Target, the TonB protein of Idiomarina: MKQALIAATLSFFIVSCASTEEATIPANQFLNLTAEEDADEVEQYWQVKNRAAPMYPPEAARNRVNGCVDLIFGIGSDGTVEGYRIESSYPKGVFDDYAAAALMKWTYEAAPENSERIPVLTHVQLNFTVEDSGPDPKYDTNCKDEENS

Starting minibinder: MINIKVKLIPLEKLSEKARELISRFGLVAEVLDEDDHEEISKLLREDIKSLKDVKIVEIIVDKEDDFIIVQFIPN

In silico complex, binder last:
Amino acid sequence: MKQALIAATLSFFIVSCASTEEATIPANQFLNLTAEEDADEVEQYWQVKNRAAPMYPPEAARNRVNGCVDLIFGIGSDGTVEGYRIESSYPKGVFDDYAAAALMKWTYEAAPENSERIPVLTHVQLNFTVEDSGPDPKYDTNCKDEENS
Amino acid sequence: MINIKVKLIPLEKLSEKARELISRFGLVAEVLDEDDHEEISKLLREDIKSLKDVKIVEIIVDKEDDFIIVQFIPN
């Protein structure tokens, strides 16, 4: 019963468009800024307008499960998120839907230098942690590897 | 990178006033309006030292296991 509200929200995003043969892939002229060395360039094209935090999954919180989701997503020419792909997540399937639900609500405004509103592909990692849950080597291995925070 | 953090607080650690107020919000009070969120957040900051100076994003009551889940933005 409590499922009903969610299905409508997510489907709405996916369905909203499109002359559709193009909708299955982000095959339009997205500028690919997903490489780590390009991350600083994203702000020259799009700046965050609204970036609501994902909800922590209640069952994961109860069980003190920490995790992360790495996503690639497109910022479309209207400043909304146009599609995403989960590159990796830990634990599998635990945080994925919650991360995606928040990401699909994010909005961006074009940077002053991006008058043409060039759409971009970018990357984000969302880390979910329970404070004071103690050491978590599996989280450290899966979510903190190669991270230069 | 974006950090989403929660703290689990047993209901018994809260003041009687906070517990009474929380008990009035539904069986699963995952959705609080702005006034209720603000009121409960104020009481939590009074009761829980580590929450005093953080921004509380979401409060979820788990009456089955007698705790609340507080999502916050770390300093």
């Amino acid at each position: 019963m409590k499922q009903a509200l969610i299905a409508a929200t997510l489907s709405f995003f996916i369905v909203s468009c499109a002359s559709t043969e193009e909708a299955t892939i982000p095959a339009n002229q997205f500028l690919n800024l997903t490489a780590e060395e390009d991350a600083d360039e994203v702000e020259q094209y799009w700046q965050v307008k609204n970036r609501a935090a994902p909800m922590y999954p209640p069952e994961a919180a109860r069980n003190r499960v920490n995790g992360c989701v790495d996503l690639i997503f497109g910022i479309g020419s209207d400043g909304t998120v146009e599609g995403y792909r989960i590159e990796s997540s830990y634990p599998k399937g635990v945080f994925d839907d919650y991360a995606a639900a928040a990401l699909m609500k994010w909005t961006y405004e074009a940077a002053p230098e991006n008058s043409e509103r060039i759409p971009v592909l970018t990357h984000v990692q969302l880390n979910f942690t329970v404070e004071d849950s103690g050491p978590d080597p599996k989280y450290d291995t899966n979510c903190k590897d190669e991270e230069n925070s | 990178m974006i950090n989403i953090k929660v703290k689990l607080i047993p209901l018994e650690k809260l003041s009687e006033k906070a517990r009474e107020l929380i008990s009035r919000f539904g069986l699963v009070a995952e959705v609080l309006d702005e006034d209720d969120h603000e009121e409960i957040s104020k009481l939590l900051r009074e009761d829980i030292k580590s929450l005093k100076d953080v921004k509380i994003v979401e409060i979820i009551v788990d009456k089955e296991d007698d705790f609340i889940i507080v999502q916050f933005i770390p300093n």

The site comprised a target strand running from Val124 to Val130, a loop from Arg51 to Tyr56, and a helix bearing Pro58, Ala61 and Arg62. The binder's first strand paired with the target strand through backbone hydrogen bonds, while its third and fourth strands reached the loop and helix.

Every structure and effect on binding below came from a predictive model, and none was measured. Each mutant was built on, and compared with, the best design so far, called the template.

## Mutant 1

The swaps were p.Met1Asn, p.Ile2Met and p.Phe67Gln. Met1 had rested on the target's Asn127, Ile2 on its Arg51, Trp106, Val124 and Leu126, and Phe67 on its Arg62. With these engineered in, the target was predicted to find the binder a tighter partner, and this mutant became the template.

Asn1 hydrogen-bonded to the target's Arg51, Gln125 and Asn148. Met2 kept the strand pairing and lay against target Arg51 and Ala53, while Gln67 only grazed Arg62. A polar first residue may have anchored the strand's end, though no swap was tested alone.

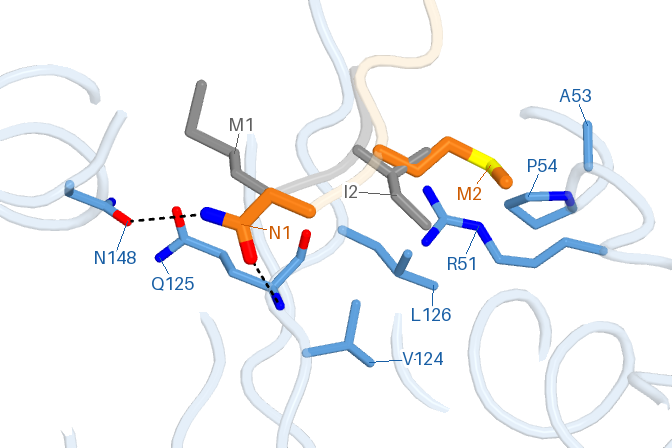
The p.Ile2Met and p.Met1Asn swaps near target Arg51, Ala53, Gln125 and Leu126, with old side chains gray, new ones orange and target residues blue. Only one of the repeated predictions is pictured each time, with dashes for its possible hydrogen bonds; the text counts only contacts that most of the models share.

## Mutant 2

Here p.Lys7Leu was paired with p.Ile73Gln. Lys7 had formed salt bridges with the target's Glu131 and Asp132, and Ile73 had leaned on its Ala53. With both applied, predicted binding was enhanced, and the pair was carried into the template.

Leu7 lay against target Glu131, and Gln73 scarcely reached Ala53. The binder's Met2 now touched target Trp106 and Leu126, and its Ile4 also met Leu126. Exposed salt bridges often contribute little, so better nonpolar packing may have outweighed their loss.

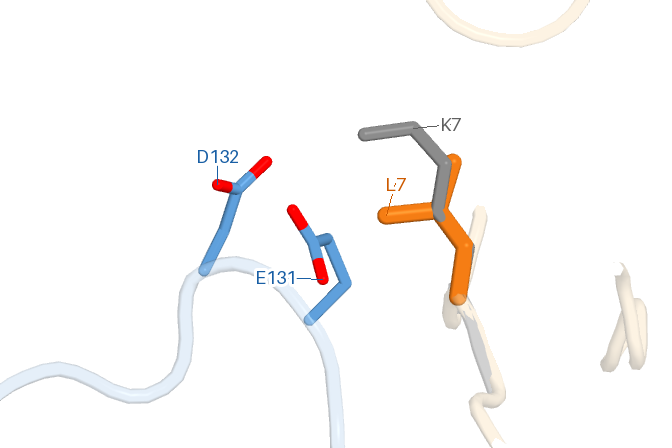
The p.Lys7Leu swap beside target Glu131 and Asp132.

## Mutant 3

This mutant carried p.Asp35Lys and p.Ile48Phe, in a helix and a loop, at positions with no lasting target contact. The note on this pair: it weakened predicted affinity.

Neither new residue engaged the target, but the binder's Ile60 lost touch with target Pro58. An indirect effect on the binder's fold was possible, although the contacts did not explain the result.

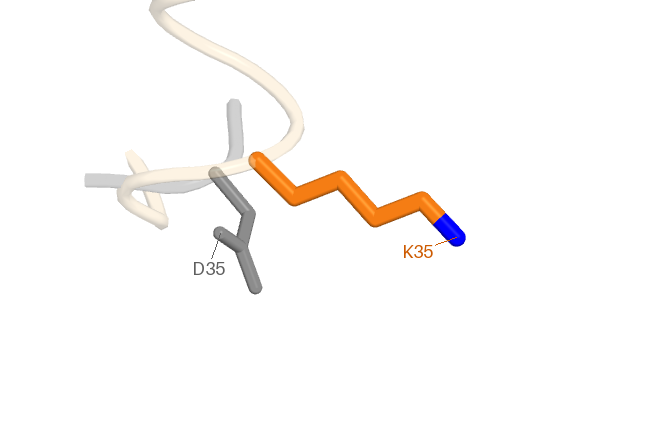
The p.Asp35Lys swap, with the old binder laid onto the new pose and no target residue close enough to draw.

## Mutant 4

The swaps were p.Lys5His, p.Ser50Lys and p.Val54Ala. Lys5 had brushed the target's Thr129 and Glu131, and the two loop residues had no regular contact. The computed verdict was a roughly equivalent binder, so the template stood.

His5 hydrogen-bonded to target Thr129 and Glu131, Lys50 formed salt bridges with Glu131 and Asp132, and Ala54 stayed clear. The binder's Glu64 lost its bridge to target Arg62. The added polar contacts may have merely repaid that loss, or the cost of shedding water.

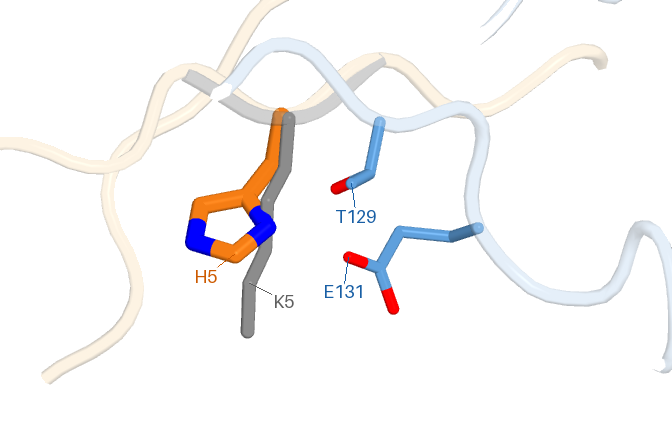
The p.Lys5His swap beside target Thr129 and Glu131.

## Mutant 5

Here p.Lys5His returned with p.Ala29Glu and p.Glu58Ala. Of the old residues, only Lys5 had touched the target, lightly, at Thr129 and Glu131. The predicted outcome was a loss of binding.

His5 repeated its hydrogen bonds. Glu29 met target Pro58 and bridged to Arg62, Ala58 touched target Met55, and the binder's Glu64 let go of Arg62. Since His5 had also appeared in a neutral mutant, suspicion fell on the other swaps, though their new contacts showed no clear fault.

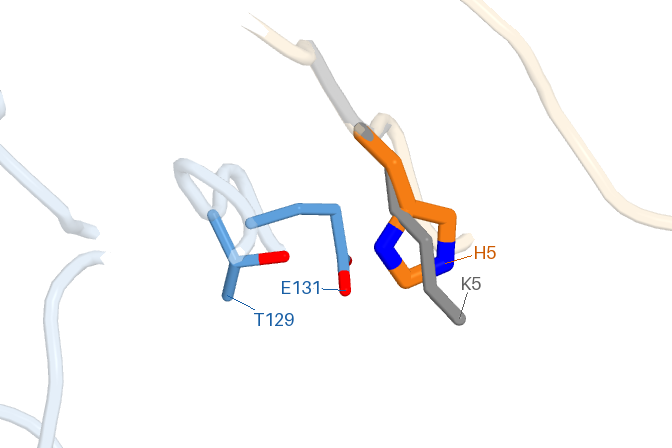
The p.Lys5His swap with target Thr129 and Glu131.

## Mutant 6

This mutant combined p.Val57Asn in the third strand with p.Asn75Gln at the chain's end; neither old residue had held a target contact. With these built in, the target was expected to find the binder a looser partner.

Asn57 skimmed target Ala53, and Gln75 remained free. The binder's Leu8, Ile60 and Glu64 lost their contacts with target Arg64, Pro58 and Arg62, respectively. Asparagine favors strands less than valine does, which might have unsettled the sheet.

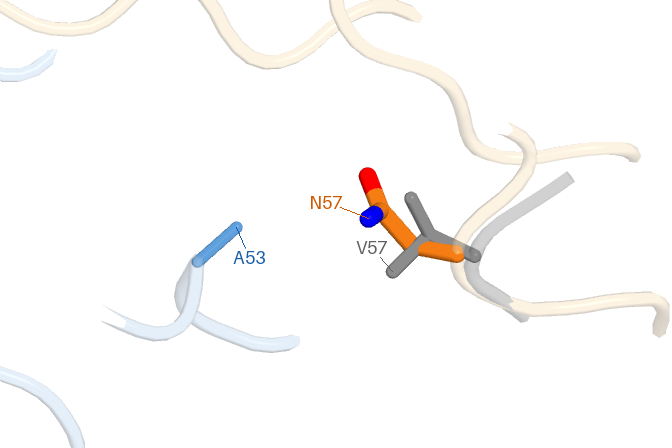
The p.Val57Asn swap near target Ala53.

## Mutant 7

The swaps were p.Leu7Asn and p.Asp62Glu. Leu7 had rested on the target's Glu131, and the binder's Asp62 had formed a salt bridge with target Arg62. With both applied, modelled binding was sharply reduced.

Both replacements kept those contacts, but the binder's Ile60 parted from target Pro58 and its Glu64 from Arg62. Asparagine may have weakened the pairing strand, or the longer acid shifted its neighbors; the contacts hardly accounted for so large a drop.

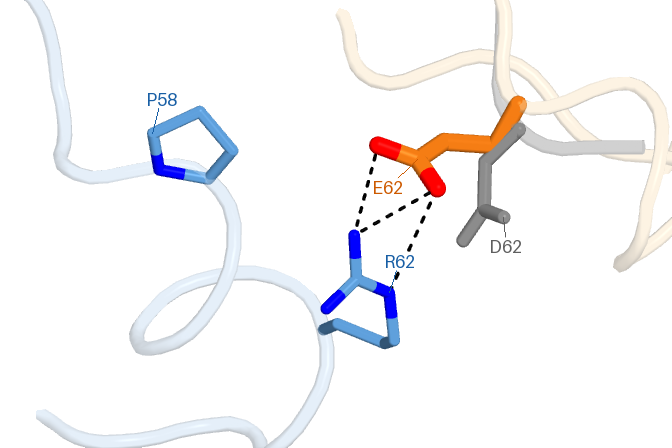
The p.Asp62Glu swap near target Pro58 and Arg62.

## Mutant 8

Here p.Met2His, p.Ile4Asn and p.Val6Ile altered the pairing strand. Met2 had touched the target's Arg51, Ala53, Trp106 and Leu126; Ile4 its Pro54, Tyr56, Leu126 and Phe128; and Val6 its Tyr56 and Val130. The note on this set: it greatly weakened predicted affinity.

His2 hydrogen-bonded to target Arg51 but lost Trp106 and the backbone bond to Gln125. Asn4 retained only Pro54 of its nonpolar partners, whereas Ile6 kept valine's contacts and added Ala61. Polar side chains in this hydrophobic groove were the likeliest cause.

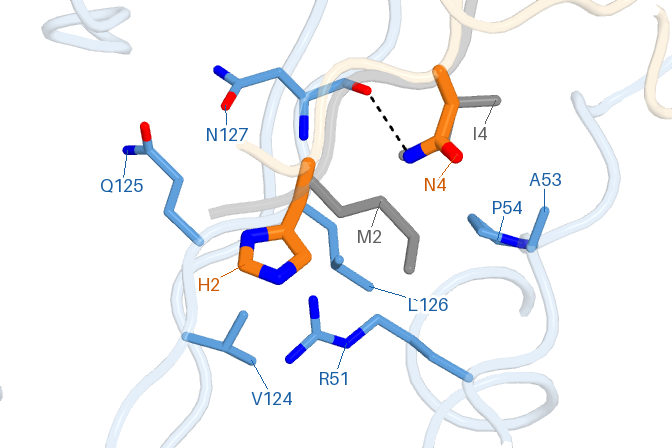
The p.Met2His and p.Ile4Asn swaps among target Arg51, Pro54, Val124, Leu126 and Asn127.

## Mutant 9

This mutant carried p.Leu8Val and p.Phe72Met. Leu8 had sat against the target's Ala61 and Arg64, and Phe72 against its Glu131. The modelled verdict was an impaired binder.

Val8 kept target Arg64 but not Ala61, Met72 still touched Glu131, and the binder's Ile60 left target Pro58. Valine was probably too short to reach the helix, though losing the aromatic ring may also have mattered.

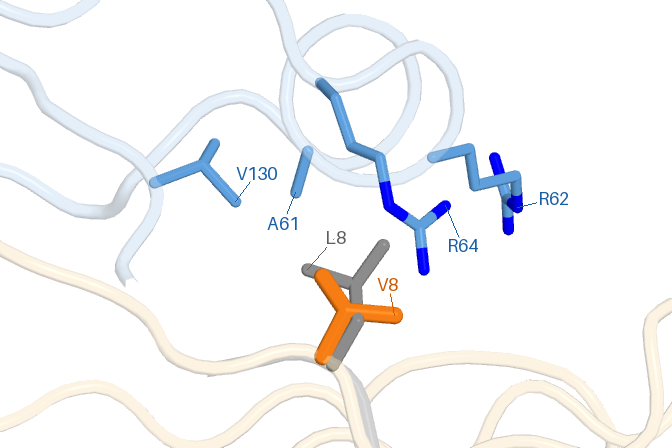
The p.Leu8Val swap near target Ala61, Arg62, Arg64 and Val130.

## Mutant 10

The swaps were p.Val6Asn, p.Leu7Tyr and p.Ile60Pro. Val6 had nestled against the target's Tyr56 and Val130, Leu7 against its Glu131, and Ile60 against its Pro58. The computed outcome was a large loss of binding.

The model could not place this binder reliably, so no new contacts could be read. Proline lacks a backbone NH and often disrupts strands, and asparagine would poorly suit the nonpolar site of Val6. Either could have been responsible.

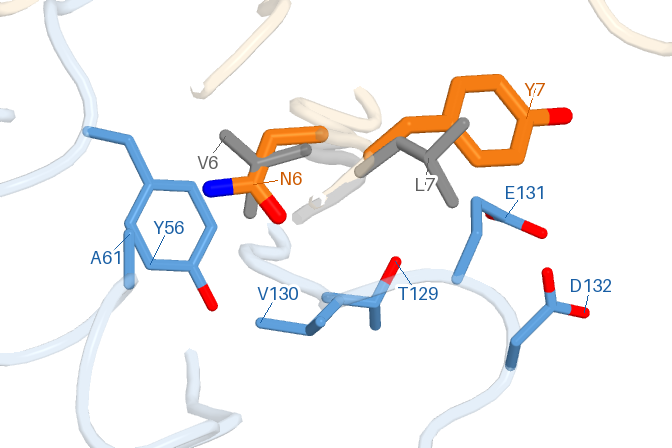
The p.Val6Asn and p.Leu7Tyr swaps with target Tyr56, Val130, Glu131 and Asp132.

## Mutant 11

Here p.Ile4Phe joined p.Leu7Tyr and p.Glu30Trp. Ile4 had occupied the groove of target Pro54, Tyr56, Leu126 and Phe128, Leu7 had touched Glu131, and Glu30 had grazed Met55. With these introduced, the target was predicted to find the binder a far looser partner.

Phe4 gained target Ala53 but lost Tyr56 and Phe128. Tyr7 hydrogen-bonded to target Asp132, and Trp30 lay on Pro58. Like asparagine earlier, phenylalanine at position 4 missed the target's aromatic rings, suggesting that shape mattered there as well as hydrophobicity.

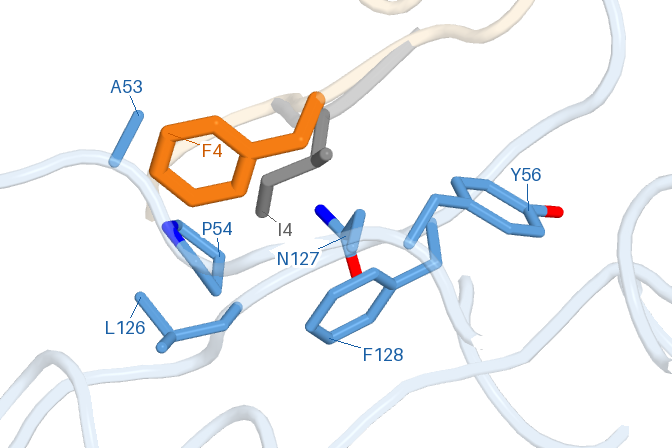
The p.Ile4Phe swap among target Ala53, Pro54, Tyr56, Leu126 and Phe128.

## Mutant 12

This mutant paired p.Leu8Val with p.Gln71Glu. Leu8 had contacted the target's Ala61 and Arg64; Gln71 had hydrogen-bonded to the backbone of its Pro54 and Tyr56 and rested on Met55. With both applied, binding was expected to be reduced.

Val8 again missed target Ala61, and Glu71 kept only the bond to Tyr56. Glutamine both donates and accepts hydrogen bonds, whereas charged glutamate only accepts, which probably explained the lost bond to Pro54.

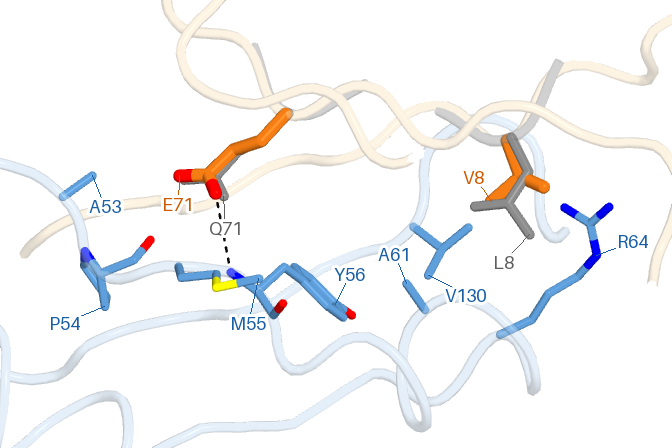
The p.Gln71Glu and p.Leu8Val swaps near target Pro54, Met55, Tyr56, Ala61 and Arg64.

## Mutant 13

The swaps were p.Glu64Lys and p.Gln67Met. The binder's Glu64 had bridged to target Arg62, and Gln67 had lightly touched target Arg62 and Arg64. The note on this pair: it left predicted affinity about as it was, and the template was retained.

Neither new residue held a target contact. Tolerance of a charge reversal suggested that the Glu64 bridge was dispensable, and that its loss did not by itself explain earlier declines.

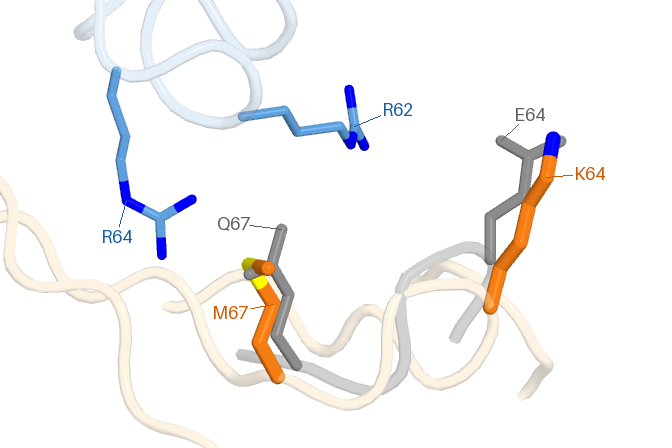
The p.Glu64Lys and p.Gln67Met swaps near target Arg62 and Arg64.

## Mutant 14

Here p.Leu8Val came with p.Asp62Thr and p.Phe72Glu. Leu8 had touched the target's Ala61 and Arg64, Asp62 had bridged to its Arg62, and Phe72 had covered its Glu131. The predicted verdict was a severely impaired binder.

Val8 lost target Ala61, Thr62 hardly reached Arg62, and Glu72 set a negative charge beside Glu131. The repulsion and the missing bridge plausibly made this drop larger than those of the other Val8 mutants.

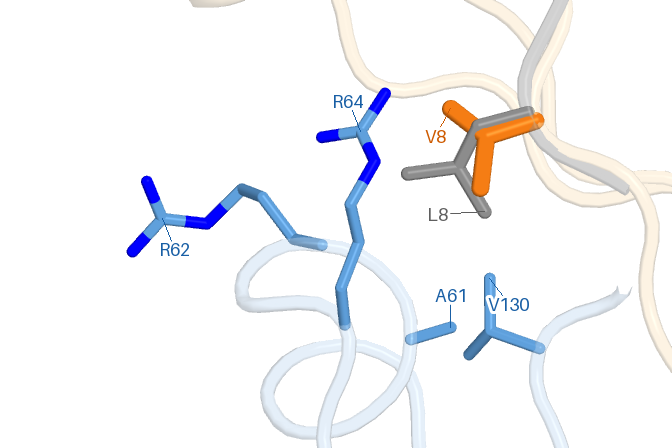
The p.Leu8Val swap with target Ala61, Arg62, Arg64 and Val130.

## Mutant 15

This mutant carried p.Leu8Phe and p.Phe72Trp, replacing the residues that lay on the target's Ala61 and Arg64 and on its Glu131, respectively. The modelled outcome was a steep loss of binding.

Phe8 kept leucine's partners and added target Val130, but Trp72 only brushed Glu131. The binder's Asp62 no longer lay against target Arg62, and its Asp65 lost a bridge to that residue. The bulkier side chains may have pushed this end out of position.

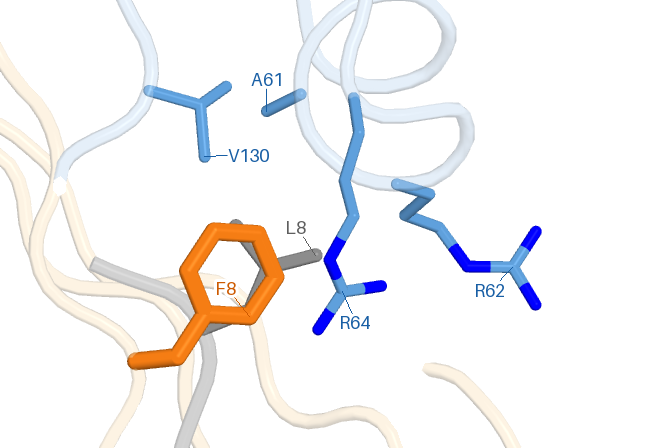
The p.Leu8Phe swap among target Ala61, Arg62, Arg64 and Val130.

## Mutant 16

The swaps were p.Lys5Gln and p.Phe72Leu. Lys5 had skimmed the target's Thr129 and Glu131, and Phe72 had rested on Glu131. With these engineered in, the target was predicted to find the binder a looser partner.

Gln5 just reached target Thr129, and Leu72 made only a glancing contact with Glu131. Phenylalanine's flat ring may have fitted better, as every mutant replacing it had declined, though always alongside other swaps. Losing a positive charge near Glu131 could also have contributed.

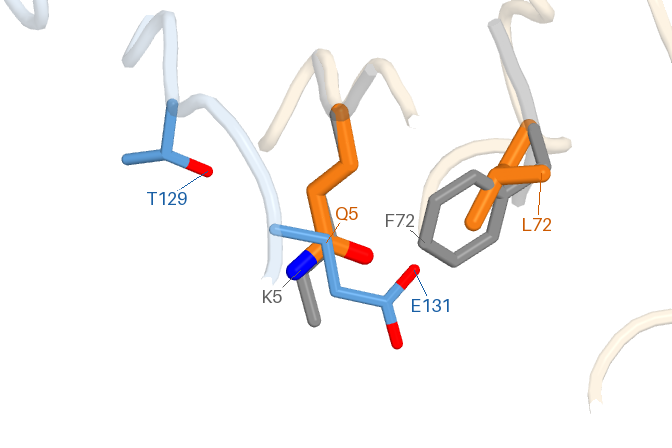
The p.Lys5Gln and p.Phe72Leu swaps beside target Thr129 and Glu131.

## Mutant 17

Here p.Asn1Met, p.Met2Lys and p.Gln71Glu were combined. Asn1 had hydrogen-bonded to the target's Arg51 and Gln125, Met2 had touched its Arg51, Ala53, Trp106 and Leu126, and Gln71 had bonded to the backbone of its Pro54 and Tyr56. With all three applied, computed binding was reduced.

Met1 merely leaned on target Arg51. Lys2 touched Arg51 and Val124 but lost Ala53, Trp106, Leu126 and the backbone bond to Gln125, and Glu71 again missed Pro54. A positive charge probably suited this nonpolar, arginine-flanked spot poorly, though each swap gave up something.

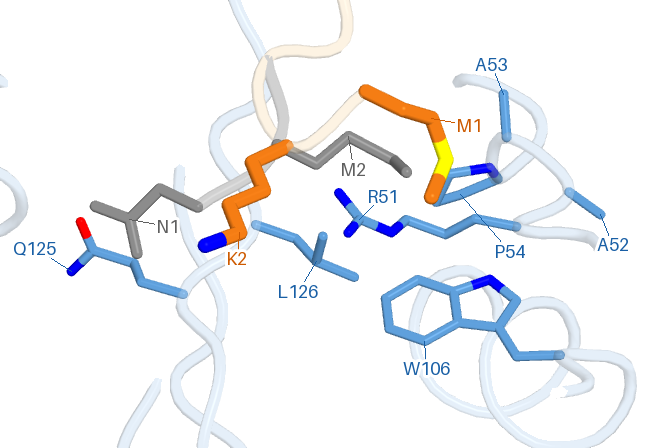
The p.Met2Lys and p.Asn1Met swaps near target Arg51, Ala53, Trp106, Gln125 and Leu126.

## The resulting design

Mutant 2 was the best overall, carrying p.Met1Asn, p.Ile2Met, p.Lys7Leu, p.Phe67Gln and p.Ile73Gln. It was predicted to bind far better than the starting design, with a confidently modelled interface.

Final sequence: NMNIKVLLIPLEKLSEKARELISRFGLVAEVLDEDDHEEISKLLREDIKSLKDVKIVEIIVDKEDDQIIVQFQPN

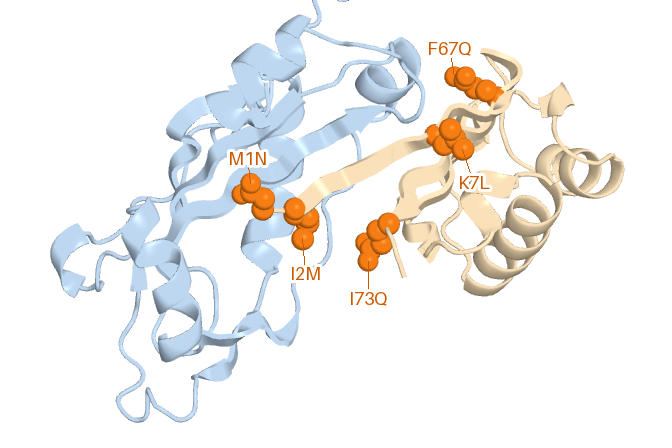
The whole final complex, with the target pale blue, the binder pale orange and side chains that differ from the start as orange spheres.

## What the target favored

Since swaps always came in groups, these preferences remained inferences. The predictions favored a binder strand paired along the target's Gln125 to Glu131, opening with a hydrogen-bonding Asn1. Nonpolar side chains of moderate size lined the groove: Met2 against target Trp106 and Leu126, Ile4 against Pro54, Tyr56, Leu126 and Phe128, and Val6 against Tyr56 and Val130.

Around that core, they favored the binder's Leu8 on target Ala61 and Arg64, Leu7 and Phe72 on target Glu131, Gln71 bonded to the target loop's backbone, and Asp62 paired with target Arg62. Binder positions 64 and 67 appeared permissive, and extra salt bridges brought no evident gain.

The predictions argued against polar or charged residues in the groove, an aromatic ring at binder position 4, a smaller or bulkier residue at 8, acids at 71 or 72, and proline within a strand.